# A minibinder against a transposase IS200-like protein

The surface this binder covers runs across a set of β-strands, rich in histidines and nonpolar side chains, and continues over neighbouring loops onto a helix. It belongs to a transposase IS200-like domain-containing protein from Alteromonadales. The binder has 82 residues, arranged as two helices joined by a loop. Nothing here is measured; every structure and outcome is a prediction.

Target sequence: MEVRVSSHGLYRLQYHVVWVTKYRRRILKPFVVEYLRKVLPKLLRSMPGVTIERMGFDNDHMHMLMVIPPKYSIAEVMGKLKAQSASNMRKTFKWLGKVYWNENIVWSPGYFVSSVGLDEHTIRNYVEHQGRKDSDQLRMEL

Starting binder: SEQEAREAALYARFRREHRANVLAFFRSLGRQGPAVLRGYDGDDPADQARARRFMRGQRRAFKRRFRRNLRRLRREVLAVRQ

Structure prediction before any mutation:
């Protein structure tokens, strides 16, 4: 297992995360995007150590590079962040109530996540070990 | 020592290459994601399958570049130690 120092940054658990808007609605207009860029980091204050390093947006989906310390499950972080951001968006942009017909949602269920973080311990072990060709030792698990 | 300094430089380069690979993966989704994820319906199995297939391909490309960079690092570090 990688080095597990959740809040020190000695070990980076980096993930590429994708969220899609519910029902393929094209709601991520520039002013909504600007709002999300400000709100999402603020929502992470309740989860110390979780950070967003980069955000990208299109009209009906977004993606992020995130650091999520090992003390949190990815599902827990995604669930909280999606729920809280949806609530804040619907309060701020009342027109979303018309788009989603009194449903308290904005995001499609689920998410796509890919581990992209570098595990220094695993890398050094691979370099030091004789003859191992199996990429499974270098799994992007975190 | 000089050997230790050369090895440290190889690891530093590998870290830079990895950061570049992460950003390339991120940017590739930005370029190709709109065509694949546009209109995605989380309740439609066909859309889910299409998106999963696309994401698998992107992850596979990222992992391939990672493995290539890592094998090069190992070869060069071992060469320095000889």
């Amino acid at each position: 297992m990688e080095v597990r120092v959740s809040s020190h940054g000695l070990y980076r658990l980096q993930y590429h995360v994708v969220w899609v808007t519910k029902y393929r609605r094209r709601i991520l207009k520039p002013f909504v995007v600007e709002y999300l860029r400000k709100v999402l980091p603020k929502l992470l204050r309740s989860m110390p150590g979780v950070t967003i390093e980069r955000m990208g947006f299109d009209n009906d989906h977004m993606h992020m590079l995130m650091v999520i310390p090992p003390k949190y499950s990815i599902a827990e972080v995604m669930g909280k962040l999606k729920a809280q951001s949806a609530s804040n968006m619907r309060k701020t942009f009342k027109w979303l109530g018309k788009v989603y017909w009194n449903e308290n949602i904005v995001w499609s269920p689920g998410y796509f996540v890919s581990s992209v973080g570098l595990d220094e311990h695993t890398i050094r072990n691979y370099v030091e070990h004789q003859g191992r060709k199996d990429s499974d030792q270098l799994r992007m698990e975190l | 020592s000089e050997q230790e300094a050369r090895e440290a430089a190889l690891y530093a380069r590998f870290r830079r290459e990895h950061r570049a690979n992460v950003l390339a993966f991120f940017r590739s989704l930005g370029r190709q994601g709109p065509a694949v994820l546009r209109g995605y319906d989380g309740d439609d199995p066909a859309d889910q399958a299409r998106a999963r297939r696309f994401m698998r391909g992107q992850r596979r490309a990222f992992k391939r570049r990672f493995r290539r960079n890592l094998r090069r690092l190992r070869r060069e570090v071992l060469a320095v130690r000889q």

In the starting model, binder helix 1 lays F25, F26 and L29 on the strands around target H16, and the binder's loop sets Y40 against target V20 and F112. Helix 2 runs back past target S114 to the target helix bearing I123, Y126 and V127. Each variant is made from the working design, meaning the best so far.

## 1. M55V/L78I

Variant M55V/L78I gives a predicted loss of affinity. On helix 2, V55 still touches target F112, as the methionine does, while I78 trades a marginal contact with target V127 for one with Q130. Binder D41 also leaves target R24. These modest differences do not clearly explain the loss, and the starting binder remains the working design.

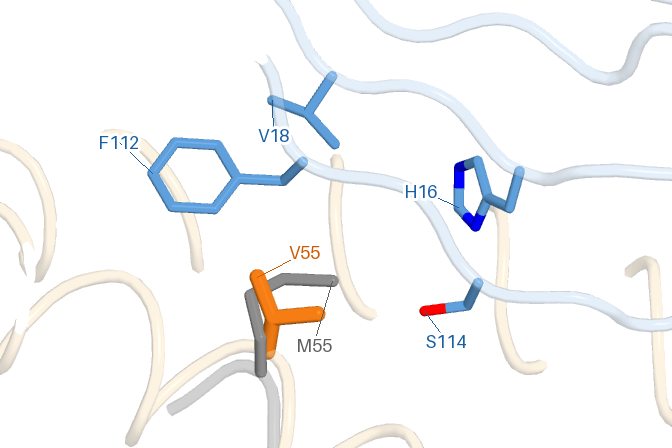
M55V near target V18 and F112, with the old side chain gray, the new one orange and target residues blue. These views use one predicted model apiece and draw its polar contacts as dashes; the discussion ignores those that don't recur across predictions.

## 2. F62R/K63Y

Our model predicts that F62R/K63Y diminishes binding. F62, on helix 2, rests against target V116 and M140; arginine gives up both for a hydrogen bond to target S114. Position 63 moves from target M140 to L138 and L142, with the tyrosine bonding to the L138 backbone. Binder F25 also loses target S114 and V116. The new polar contacts may not repay the lost nonpolar ones, and neither change is kept.

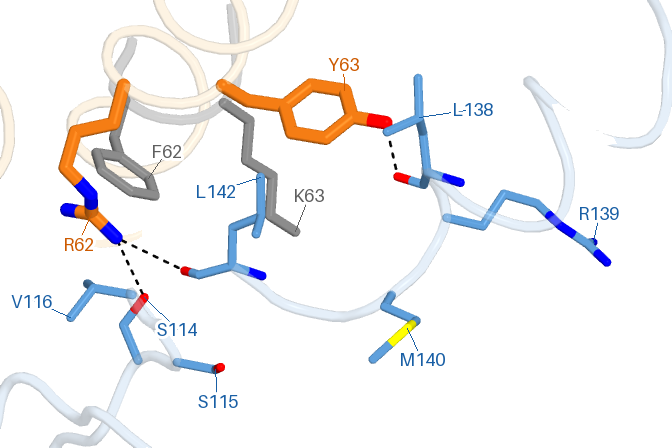
F62R and K63Y among target S114, V116, L138, M140 and L142.

## 3. Y40Q/L73Y

Compared with the working design, the binder carrying Y40Q/L73Y shows a loss of predicted affinity. The loop's Y40 covers target V20 and F112, whereas glutamine only grazes V20. On helix 2, position 73 meets target V127 with either side chain. The missing loop ring is the likelier cause, though it is not tested alone. The pair is dropped.

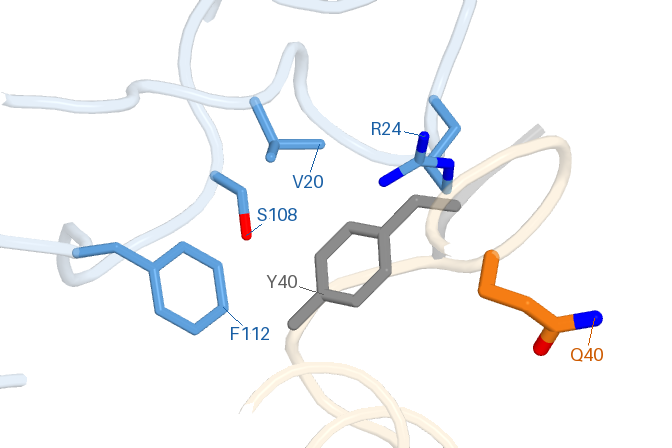
Y40Q beside target V20, R24 and F112.

## 4. K63R/R81Y

The expected effect of K63R/R81Y is that binding gets neither stronger nor weaker. Helix 2 loses the contact of K63 with target M140 and the salt bridge from R81 to target E128, and neither replacement finds a stable partner. Both interactions therefore look dispensable here. The working design is unchanged.

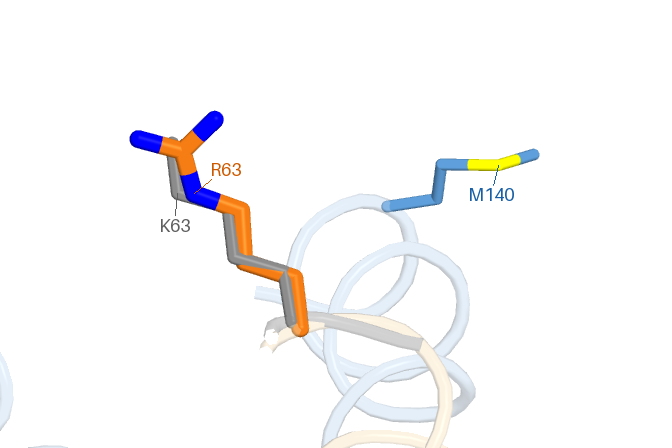
K63R next to target M140.

## 5. H18Q/F26Y

H18Q/F26Y on the target: probable impairment, and a large one. The variant cannot be placed reliably, so only the old helix 1 contacts offer clues. H18 hydrogen-bonds to the backbone of target V116 and touches L118, while F26 nestles among target H16, R54, M55, H63, M64 and L65. Losing the histidine ring, or adding a hydroxyl in these particular surroundings, could be responsible. Neither change is carried forward.

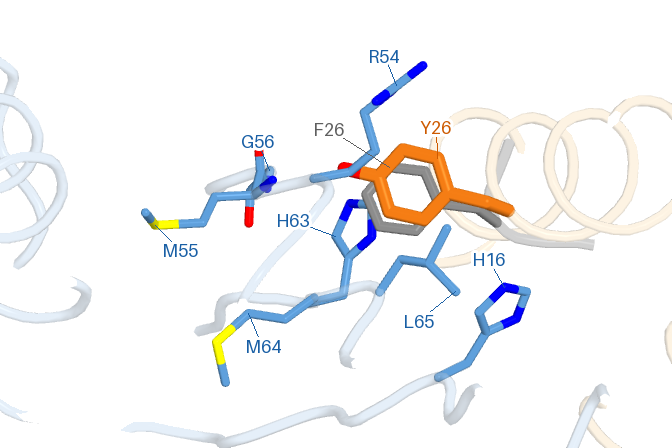
F26Y with target H16, R54, H63 and L65.

## 6. G42A/L73G

Variant G42A/L73G gives a large predicted loss of affinity. It has no dependable bound model and is set aside. In the working design, the backbone of loop residue G42 bonds to target S108, and L73 leans on target V127. Alanine may restrict a turn that needs glycine's freedom, while glycine at 73 removes a nonpolar contact and may loosen helix 2.

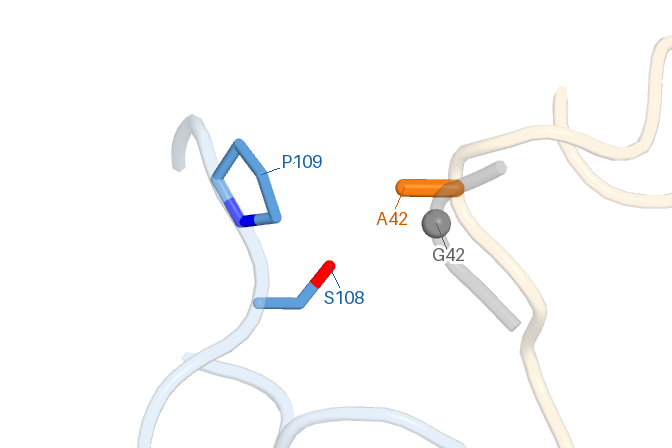
G42A beside target S108 and P109.

## 7. A51V/R59E/F66V/R67F

Our model predicts that A51V/R59E/F66V/R67F greatly boosts binding. All four lie on helix 2. V51 offers target F112 a larger nonpolar side chain, and E59 stays against target S114 without the arginine's hydrogen bond. V66 keeps target L118 but releases I123 and M140, while F67 reaches target Y126, where R67 has no lasting partner.

Elsewhere, binder Y11, L37 and Y40 pick up target I123, V20 and R24, respectively. A better overall fit may explain the gain, but no single change can be credited. This becomes the working design.

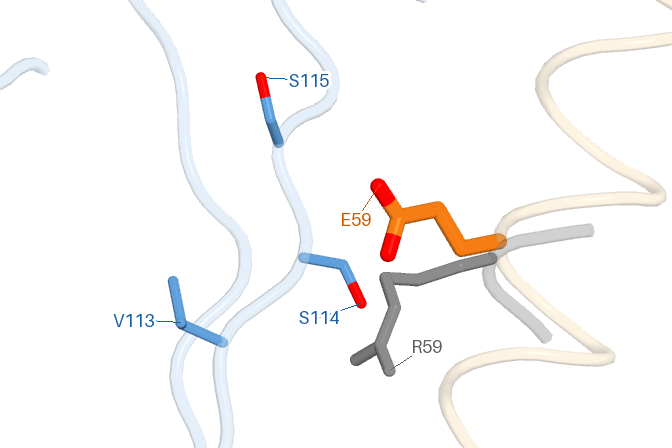
R59E alongside target V113, S114 and S115.

## 8. A8E/L29V

Relative to the working design, the binder carrying A8E/L29V shows a gain in predicted affinity. A8, early in helix 1, has no steady contact, but glutamate forms a salt bridge with target R124, plausibly offsetting that residue's closeness to binder R15. V29 retains the leucine's contact with target H16, and binder E59 gains a hydrogen bond to target S114. Both changes are carried forward.

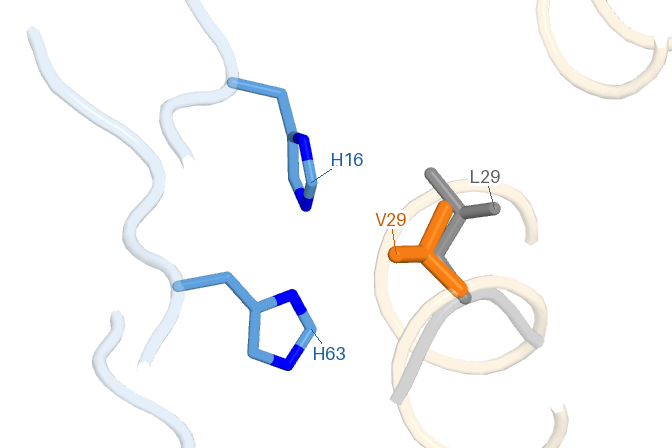
L29V near target H16 and H63.

## 9. R15Y/V29H/K63V/L70V

The predicted effect of R15Y/V29H/K63V/L70V is that binding gets much weaker. Y15 still touches target E120 but cannot make the arginine's salt bridge, and H29 stays on target H16. On helix 2, V63 nearly loses target L142, while the shorter V70 keeps target Y126 and L138 but no longer reaches I123. Binder Y11 and F67 also part from target I123 and Y126, respectively. Together this suggests a looser modelled hold on the target helix, and the variant is discarded.

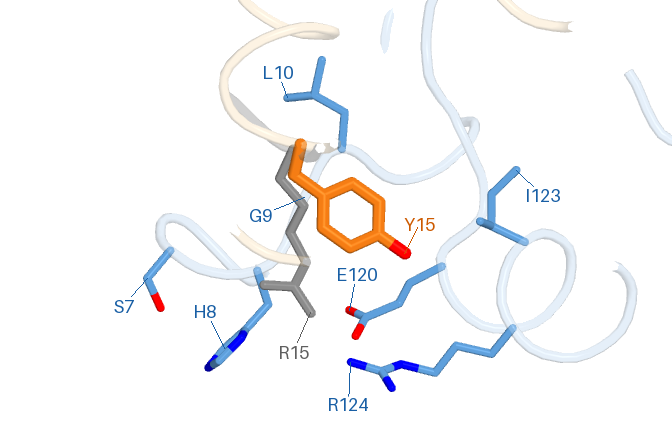
R15Y with target L10, E120, I123 and R124.

## 10. R19M/L70H

R19M/L70H on the target: probable severe impairment. Position 19 has no stable contact before or after. H70 has the same target neighbours as leucine, I123, Y126 and L138, but a polar ring may be costly to bury among them. Binder Y11 also loses target V127, and binder F67 loses target Y126. The working design stands.

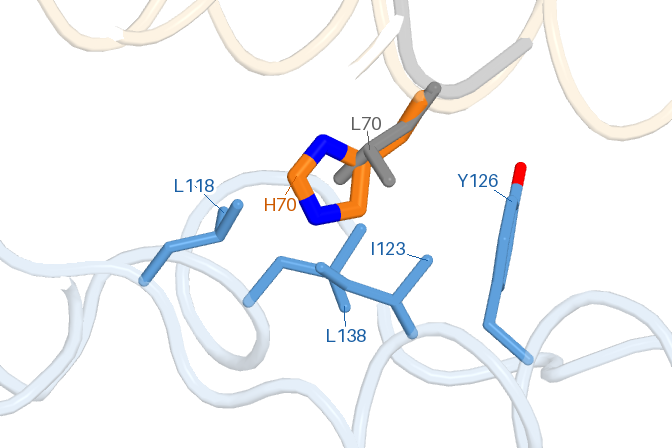
L70H among target L118, I123, Y126 and L138.

## 11. E8D/L23D/F26Y/V29S

Variant E8D/L23D/F26Y/V29S comes out at about parity in predicted affinity. The shorter D8 loses the salt bridge to target R124, while D23 turns a packing contact with target R54 into a salt bridge. Y26 leaves target H16 but bonds to the backbone of M55 and G56, and S29 replaces the valine's packing against target H16 with a hydrogen bond.

Gains and losses may cancel. Tyrosine at 26 is tolerated in this company, so variant 5 does not rule it out in general. None of the four is adopted.

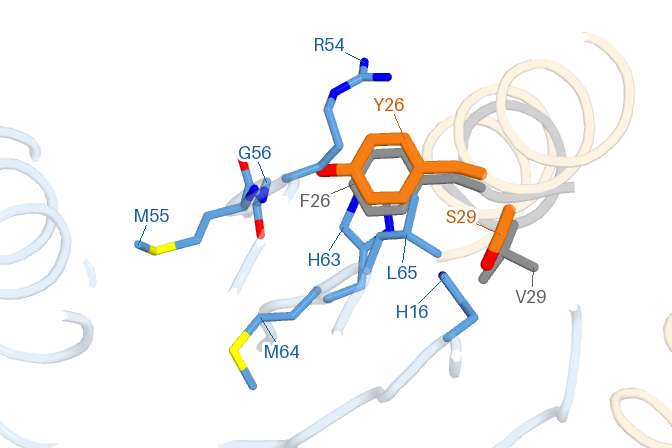
F26Y and V29S with target H16, R54, M55 and G56.

## 12. R19E/F25L

Our model predicts that R19E/F25L weakens binding. F25 spans target H16, S114 and V116, whereas leucine merely brushes V116. E19 replaces an unengaged arginine and makes only glancing contact with target Q14. Losing the broad ring over the strands seems the simpler explanation, although the charge reversal may contribute. Neither change is kept.

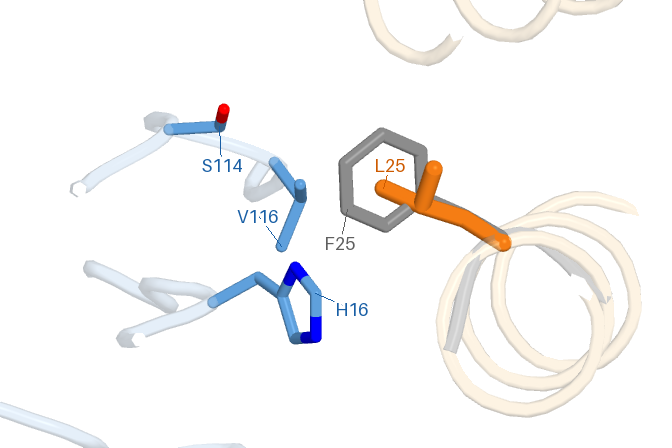
F25L near target H16, S114 and V116.

## 13. H18F/F25Y

Against the working design, the binder carrying H18F/F25Y shows lower predicted affinity. F18 lies against target G117 and L118 but cannot make the histidine's hydrogen bond to the V116 backbone. Y25 keeps target H16 and V116 and adds hydrogen bonds to H16 and S114, while binder V22 loses target V116. The new bonds apparently do not offset the losses around V116, and the pair is dropped.

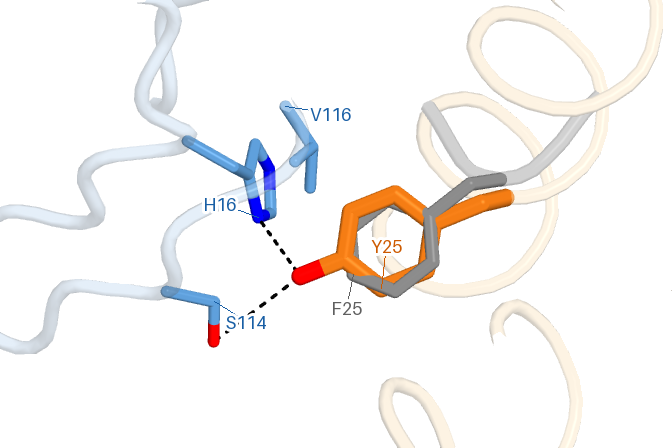
F25Y near target H16, S114 and V116.

## 14. G30K/P34K/L37D/R52A

G30K/P34K/L37D/R52A is expected to make binding much weaker. Toward the end of helix 1, K30 makes fuller contact with target H63, and position 34 moves from target H61 to D58. D37 loses the leucine's hold on target V20 and H61, while position 52 remains marginal at target F112.

The binder shifts on the target, and its Y40 comes away from target V20 and F112. A charge at the largely nonpolar site of L37 is a plausible cause, but it is not isolated. The working design is retained.

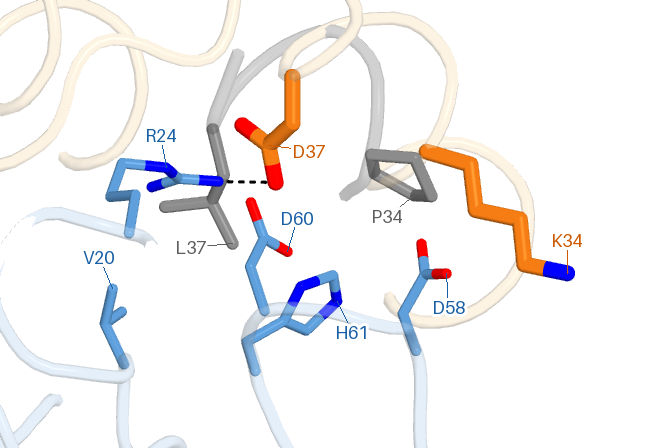
L37D and P34K with target V20, D58 and H61.

## 15. R19E/F25L/V29T/L78E

R19E/F25L/V29T/L78E on the target: probable impairment, by a wide margin. Leucine at 25 again falls short of the ring's reach, only skimming target H16 and V116. T29 stays on target H16, and positions 19 and 78 have no steady partner either way. Binder Y40 loses target F112, while binder M55 gains target V18 and F112. The drop exceeds that of variant 12, implicating V29T, L78E or both, though their own contacts do not show why. Nothing is carried forward.

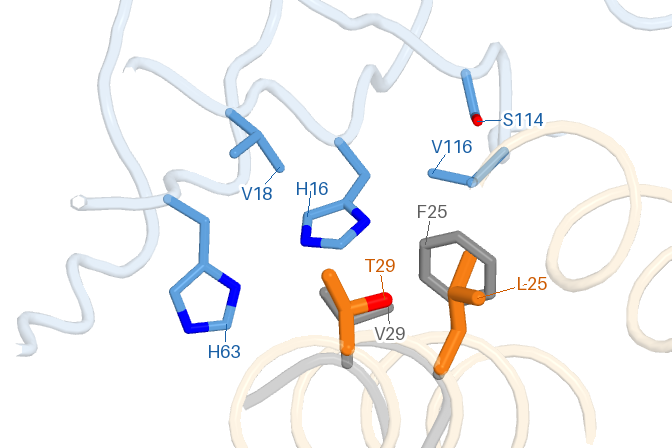
F25L and V29T with target H16, H63, S114 and V116.

## 16. F14K/Y40Q/K63D/L78D

Variant F14K/Y40Q/K63D/L78D gives a large predicted loss of affinity. No trustworthy placement emerges, so the new contacts are unknown. In the working design, F14 covers target L118 and I123, Y40 meets target V20, R24 and F112, K63 touches target L142, and L78 is unengaged. Replacing rings with polar side chains at separate nonpolar patches probably does much of the harm, and aspartates may also destabilize helix 2. The variant is set aside.

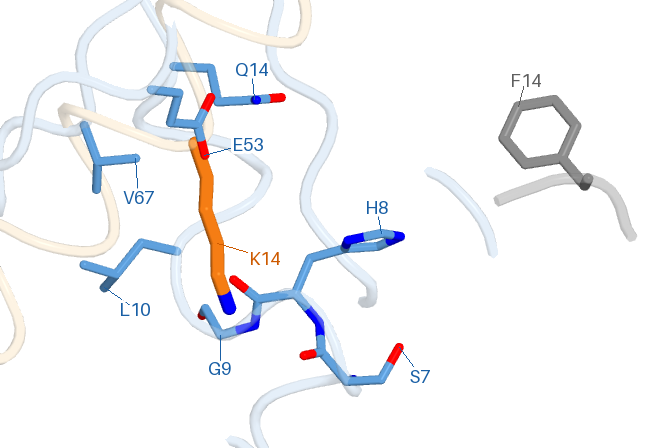
F14K, laid onto the earlier design's pose, with target H8, L10 and Q14.

## 17. H18F/R19E

Our model predicts that H18F/R19E reduces binding. F18 touches target Y11, G117 and L118, and the previously unengaged position 19 now also meets target Y11. As in variant 13, the hydrogen bond to the backbone of target V116 disappears. This hints that histidine suits the site better than a purely nonpolar ring, although H18F is accompanied by another change both times. The working design stands.

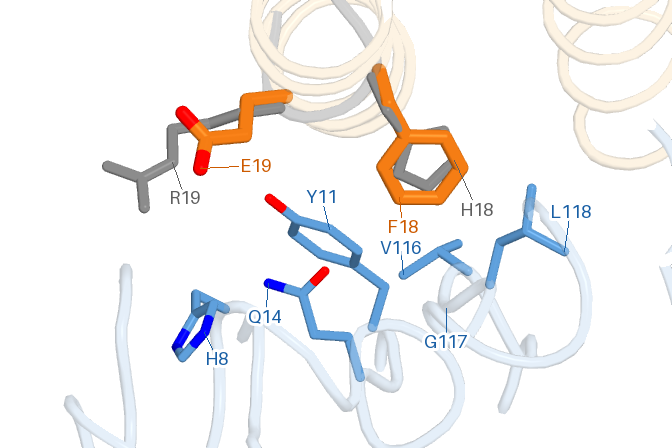
H18F and R19E with target Y11, V116, G117 and L118.

## 18. G33L/Y40F

Compared with the working design, the binder carrying G33L/Y40F shows a gain in predicted affinity. G33, on helix 1, scarcely reaches target H61, whereas leucine contacts target V18, H61 and H63. F40 keeps the tyrosine's packing with target V20, R24 and F112, though the backbone hydrogen bond to R24 goes.

Binder H18 gains target L10, and binder R19 and Q48 bond to the backbones of target H8 and P109, respectively. Binder E59 loses its bond to target S114, and F67 leaves target Y126. Filling the space over the strands is a plausible source of the gain, but the changes are not separated. Both enter the working design.

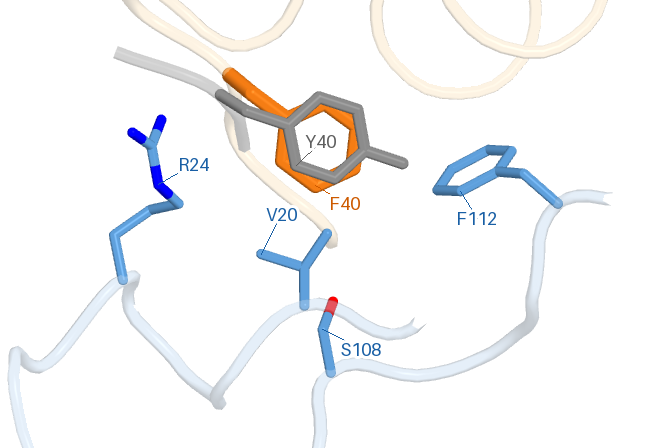
Y40F beside target V20, R24 and F112.

## 19. K63I/L70F

K63I/L70F is expected to leave binding about as strong as before. I63 gives up the lysine's packing and hydrogen bond with target L142. F70 keeps target I123 and Y126 and adds L118, suggesting room for a larger nonpolar group. The recently gained contacts of binder H18, R19 and Q48 disappear, perhaps cancelling any benefit. Neither change is adopted.

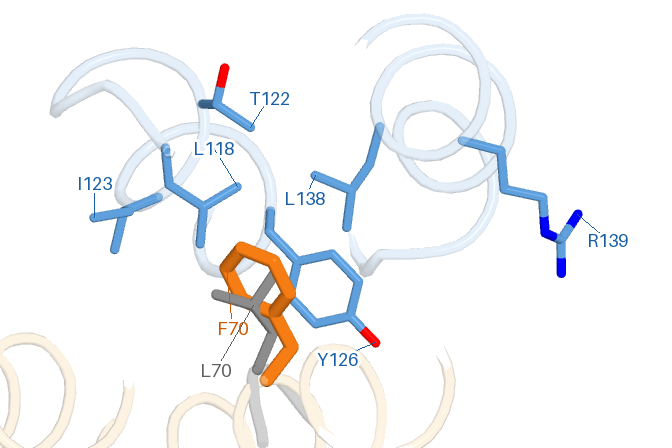
L70F among target L118, I123 and Y126.

## The best design

Variant 18 is the best overall, with predicted binding far better than that of the start. It carries A8E/L29V/G33L/Y40F/A51V/R59E/F66V/R67F, and its interface is modelled with confidence.

Final binder: SEQEAREEALYARFRREHRANVLAFFRSVGRQLPAVLRGFDGDDPADQARVRRFMRGQERAFKRRVFRNLRRLRREVLAVRQ

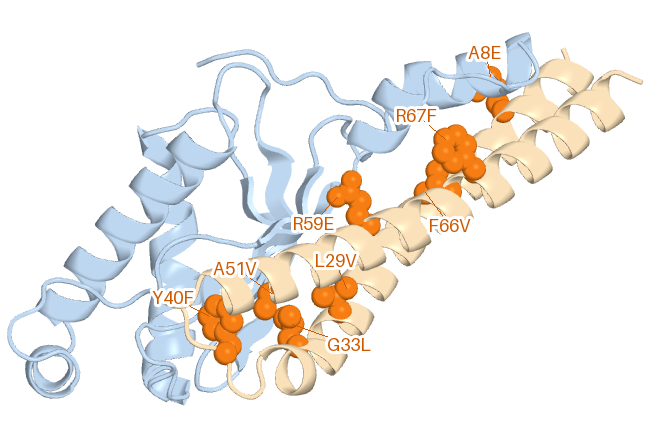
The final complex, with the target pale blue, the binder pale orange and side chains that differ from the start as orange spheres.

## What this target wants from a binder

The predictions favor broad nonpolar coverage of the strands: aromatic rings at binder 25 and 26 around target H16, leucines at 33 and 37 over target V18, V20 and H61, and a ring at 40, with no need for a hydroxyl, joining V51 and M55 around target F112. Toward the target helix, they favor binder Y11, F14, F62 and L73, with leucine or phenylalanine at 70, covering target V116, L118, I123, Y126 and V127.

The favored polar residues are histidine at binder 18, near target L118, and complementary charges at the edge: glutamate at 8 for target R124 and arginine at 15 for target E120. Binder positions 63 and 81 appear more forgiving.

The predictions disfavor variants that remove the rings at 14, 25, 40 or 62, put a charge at 37, or make 70 smaller or polar. Added hydrogen bonds do not reliably improve predicted binding. Because every variant combines changes, these preferences are inferences from groups of changes.